Substitutions in a nanobody against RecX

The target is the regulatory protein RecX from Bacteroidota.

Target sequence: MILQKPFPGKEIALQKLQRYCAFQERCHQEVRQKLYELSVYGDLQEEIVAELISENFLNEERFARTYARGKFRTRSWGRIRIQQELKQRKVSEYCIRKGMEEIEEEEYLKALQKIIAKKQAELAGEEEFAARQKTAQYAMRKGFESELIWAILRE

Starting nanobody: QVQLVESGGALVQPGGSLRLSCAASGFTISGSLMRWYRQAPGKEREWVAGINIIIGTIKYEDSVKGRFTISRDDARNTVYLQMNSLKPEDTAVYYCAKLSIGTGGTVEYYWGQGTQVTVSS

Every structure and outcome here comes from computer prediction, not from laboratory measurement.

Round 1 makes the substitution I101V in the nanobody's CDR3, and the variant underperforms badly in silico. I101 lies against target E105, Y108, L109 and L148 and makes a backbone hydrogen bond to E105. Valine, one carbon smaller, reaches only target L148 and E145. In this setting, losing the bond along with much of the packing probably explains the drop. The starting design remains the parent sequence, on which the next round builds.

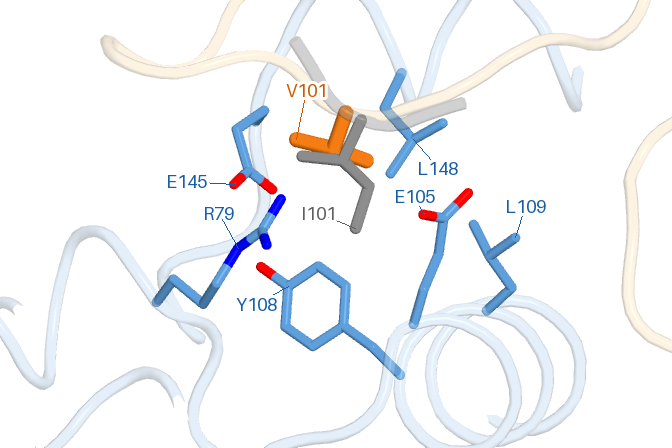
I101V with target E105, Y108, L109, E145 and L148, showing the old side chain in gray, the new one in orange and target residues in blue. Here and below, any dashes link polar atoms that lie close in one sampled model; only those that persist from model to model count as bonds in the text.

Round 2 combines I53L in CDR2 with E108G in CDR3, for a large predicted loss. I53 sits against target L109 and K110, with a backbone hydrogen bond to Q113, while binder E108 has no stable contact. The variant cannot be placed reliably on RecX. Leucine's different branching may fit poorly, or glycine may loosen the loop. Neither is kept.

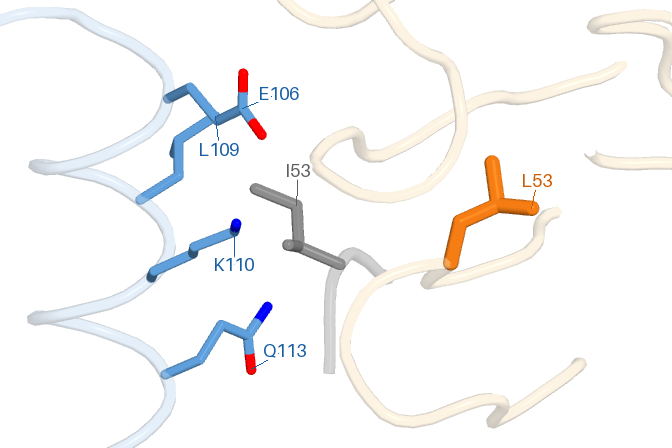
I53L with target E106, L109, K110 and Q113.

Round 3 tries G31Y and R35K in CDR1, and predicted binding is essentially unchanged. G31 only grazes target E106, whereas tyrosine rests on target K110. K35 preserves arginine's salt bridge to target E155 and adds a hydrogen bond to the backbone of target A151. Other binder residues gain contacts with target Q113, but L33 and I53 lose some packing. These shifts may cancel out, and the parent sequence stays.

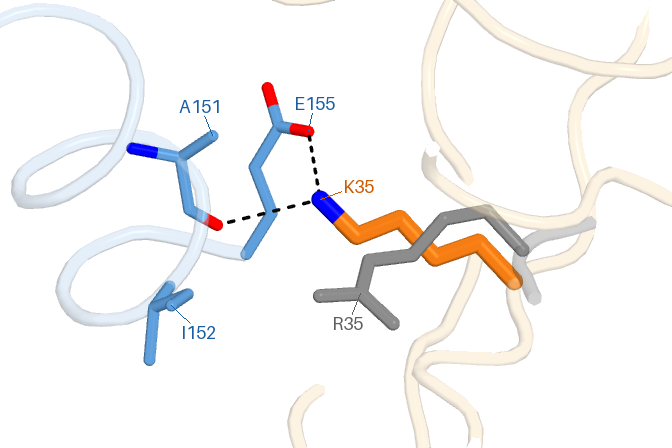
R35K with target A151, I152 and E155.

Round 4 pairs G31L with V107T in CDR3 and is predicted to impair binding severely. V107 lies against target E147 and L148, with a backbone hydrogen bond to E147. Threonine is similar in shape, but its hydroxyl may suit the nonpolar L148 poorly. With no dependable model of the complex, the added bulk at binder position 31 cannot be ruled out. Both are dropped.

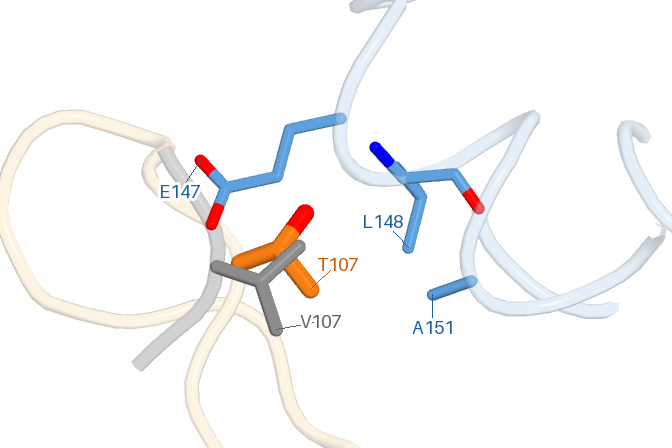
V107T with target E147, L148 and A151.

Round 5 introduces S100D in CDR3, which is expected to hurt greatly. The serine hydroxyl forms a hydrogen bond with target E105. The variant's placement is uncertain, but aspartate would bring a negative charge up to that glutamate, making repulsion a likely cause. Serine stays.

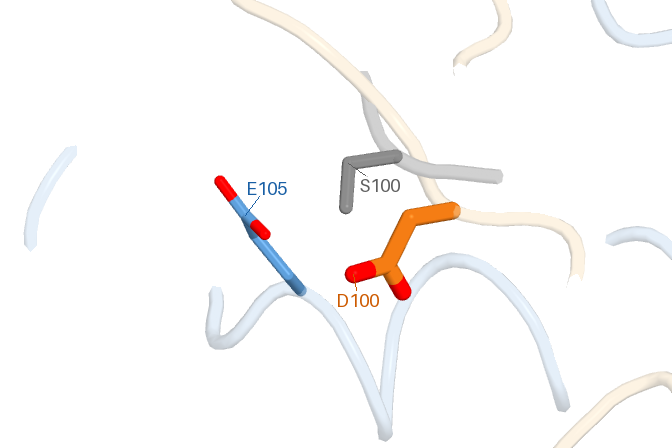
S100D with target E105.

In round 6, G31R and R35H together underperform by a wide margin in silico. R35 lies along target E155 and forms a salt bridge with it. Histidine is shorter and mostly uncharged, so it probably cannot preserve that pairing as lysine does. The new contacts are unresolved, however, and arginine at binder position 31 may contribute. The pair is discarded.

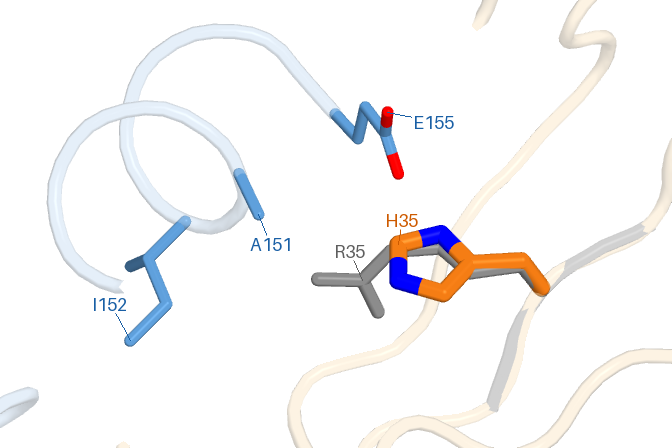
R35H, with the variant laid onto the earlier design's pose, beside target A151, I152 and E155.

Round 7 joins I54V in CDR2 to S100D, and the result is a predicted loss. V54 keeps isoleucine's packing against target Q113 and K114 and adds K110, but lacks the backbone hydrogen bond to Q113. D100 sits close to target E105, replacing a hydrogen bond with two like charges. This supports the repulsion inferred in round 5, and the parent sequence is unchanged.

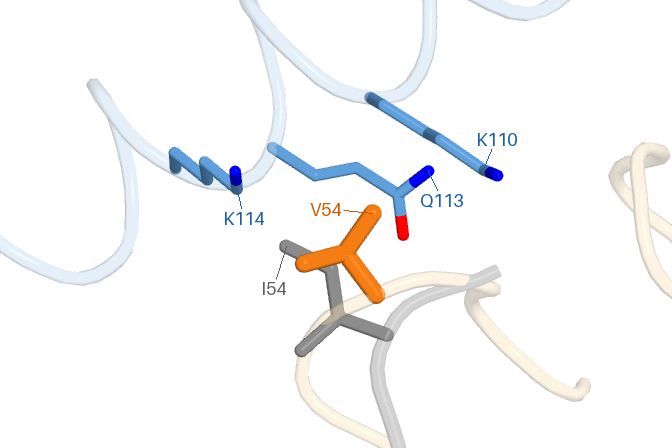
I54V with target K110, Q113 and K114.

Round 8 tests I54V with Y109R in CDR3, and the pair is predicted to improve binding. Binder Y109 offers target E155 a hydrogen bond, while arginine forms a salt bridge, giving that glutamate a second positive partner alongside R35. V54 retains the backbone hydrogen bond to target Q113 and the contact with K114, while its other packing moves from Q113 to K110. The charge pairing is a plausible cause, though this round cannot separate the substitutions. Both enter the parent sequence.

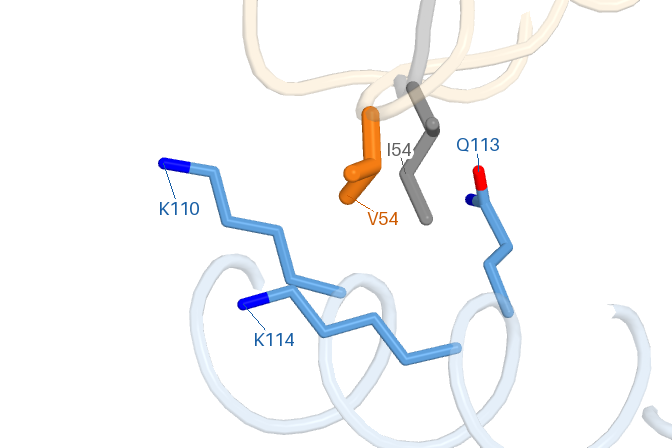
I54V beside target K110, Q113 and K114.

Round 9 makes I53F alone, which outperforms the new parent sequence in silico. Phenylalanine keeps isoleucine's contacts with target L109, K110 and Q113, including the backbone hydrogen bond, and extends to E106. Its broad ring probably covers more of this helix, where even charged side chains offer nonpolar stems to lean on. F53 is carried forward.

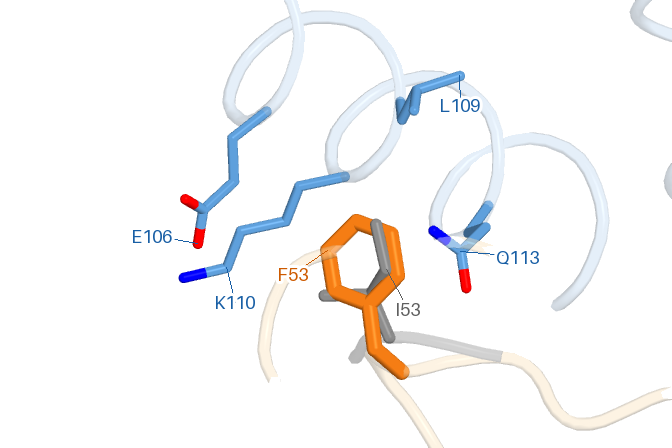
I53F with target E106, L109, K110 and Q113.

Round 10 places T103P in CDR3 and comes out about level in silico. Neither threonine nor proline makes a lasting contact with RecX here, and the loop appears to tolerate proline's restricted backbone. The parent sequence keeps T103.

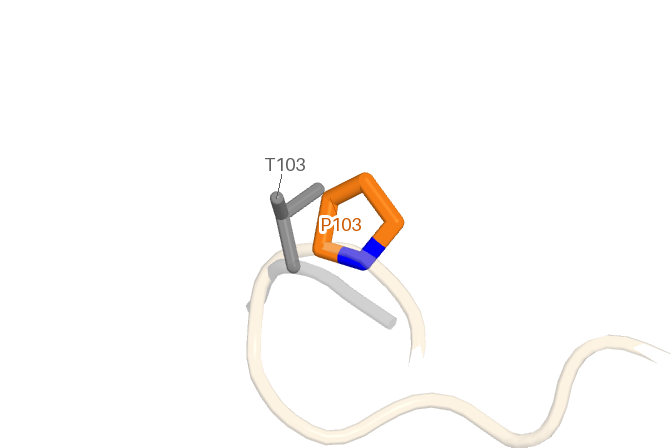
T103P, with no target residue close enough to be drawn.

Round 11 brings S32A in CDR1 together with G102S in CDR3, for a predicted gain. Binder position 32 has no stable contact before or after, and position 102 only brushes target R79 in either form. Nearby, binder I101 trades packing against target E105 for E145. The contacts do not clearly explain the gain, although a change in loop shape is possible. Both substitutions join the parent sequence.

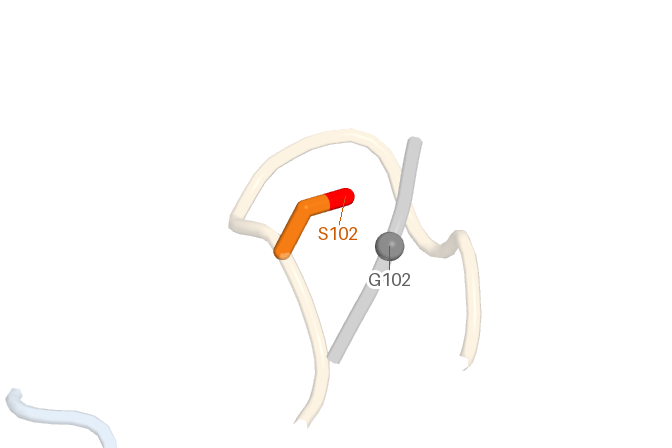
G102S, with no target residue near enough to be drawn.

Round 12 tries L33K in CDR1, which is predicted to impair binding sharply. Leucine nestles against target L109 and I152, a hydrophobic pair. No trustworthy arrangement emerges for the variant, but burying a charged amine on that patch would probably be costly. L33 is retained.

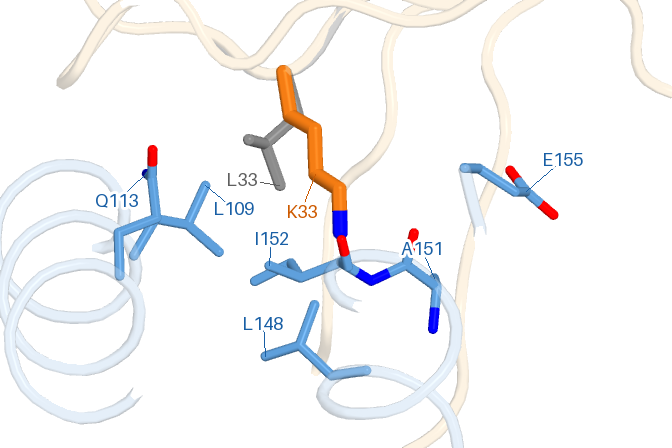
L33K, with the variant laid onto the earlier design's pose, among target L109, Q113, L148, A151, I152 and E155.

In round 13, V54Q and V107R are expected to hurt substantially. V54 lies against target K110, Q113 and K114, and V107 against target E147 and L148. Both compact nonpolar side chains become longer and polar, which may spoil the fit at either site. The modelled complex is too uncertain to show which, and both valines stay.

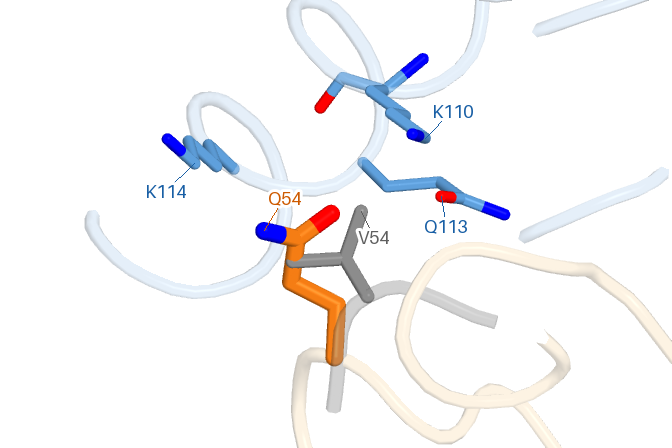
V54Q with target K110, Q113 and K114.

Round 14 revisits I101V and T103P together, with no appreciable change in predicted binding. V101 keeps target Y108 and L148, loses L109 and E145, and gains a backbone hydrogen bond to E105. T103, which touches target R79 in this parent sequence, gives way to a proline against target M100, while binder S102 gains a backbone hydrogen bond to R79. These additions may offset the lost packing, suggesting that the cost of valine in round 1 depends on its surroundings. Neither substitution is adopted.

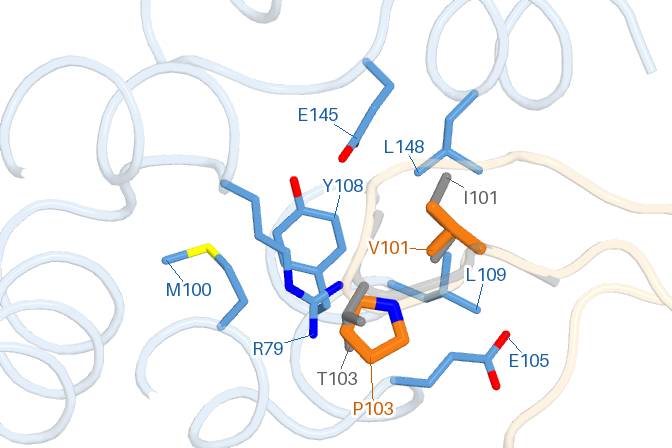
I101V and T103P with target R79, M100, E105, Y108, L109, E145 and L148.

Round 15 combines T103P with the reversion R109Y and underperforms in silico. Proline only skims target R79 and M100, where threonine rests on R79. Tyrosine turns the salt bridge with target E155 back into a hydrogen bond, and binder K59 loses contact with target L153. Since T103P alone is neutral in round 10, the lost charge is the likelier cause. The parent sequence stands.

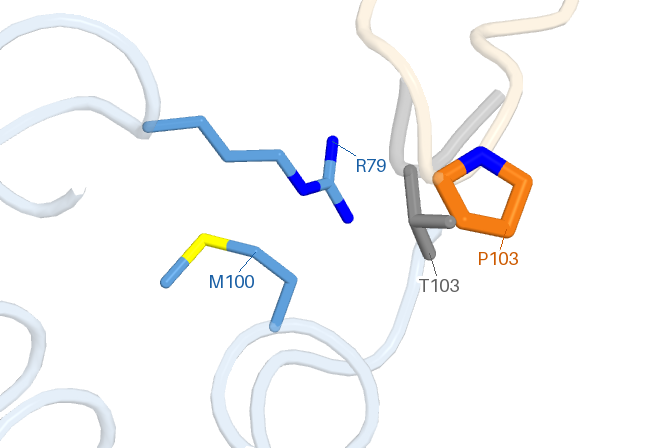
T103P with target R79 and M100.

The best design is the one from round 11, carrying S32A, I53F, I54V, G102S and Y109R. It far outperforms the starting nanobody in silico, and its interface is modelled with confidence.

Final nanobody: QVQLVESGGALVQPGGSLRLSCAASGFTISGALMRWYRQAPGKEREWVAGINFVIGTIKYEDSVKGRFTISRDDARNTVYLQMNSLKPEDTAVYYCAKLSISTGGTVERYWGQGTQVTVSS

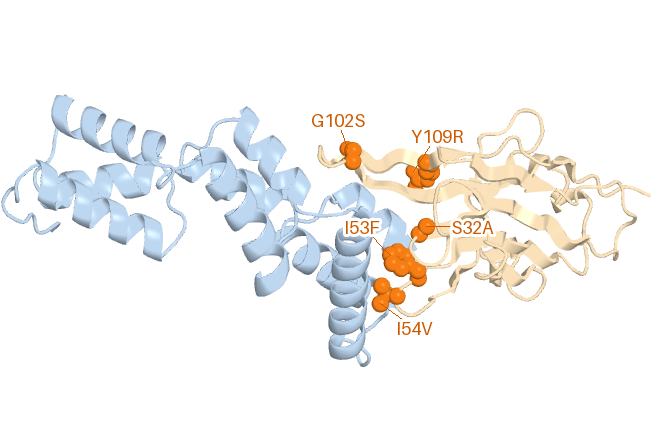
The whole final complex, with RecX in pale blue, the nanobody in pale orange and the side chains that differ from the start as orange spheres.

Against RecX, the predictions favor a binder that complements two glutamates. Target E155 takes positive side chains at binder positions 35 and 109, supported by Y37, W47 and K59. Target E105 pairs with the charge of binder K98 and the hydroxyl of S100. The predictions also favor nonpolar packing on the target's helices, with an aromatic ring at binder position 53, leucine at 33 and compact valines at 54 and 107. Isoleucine is the safer choice at 101, and A32 and S102 are favored as a pair for reasons that remain unclear.

The clearest things to avoid are a negative charge at binder position 100 and a lysine at 33. On the less direct evidence of paired substitutions, the predictions also disfavor removing the positive charge at 35 or 109 and placing polar side chains at 54 or 107.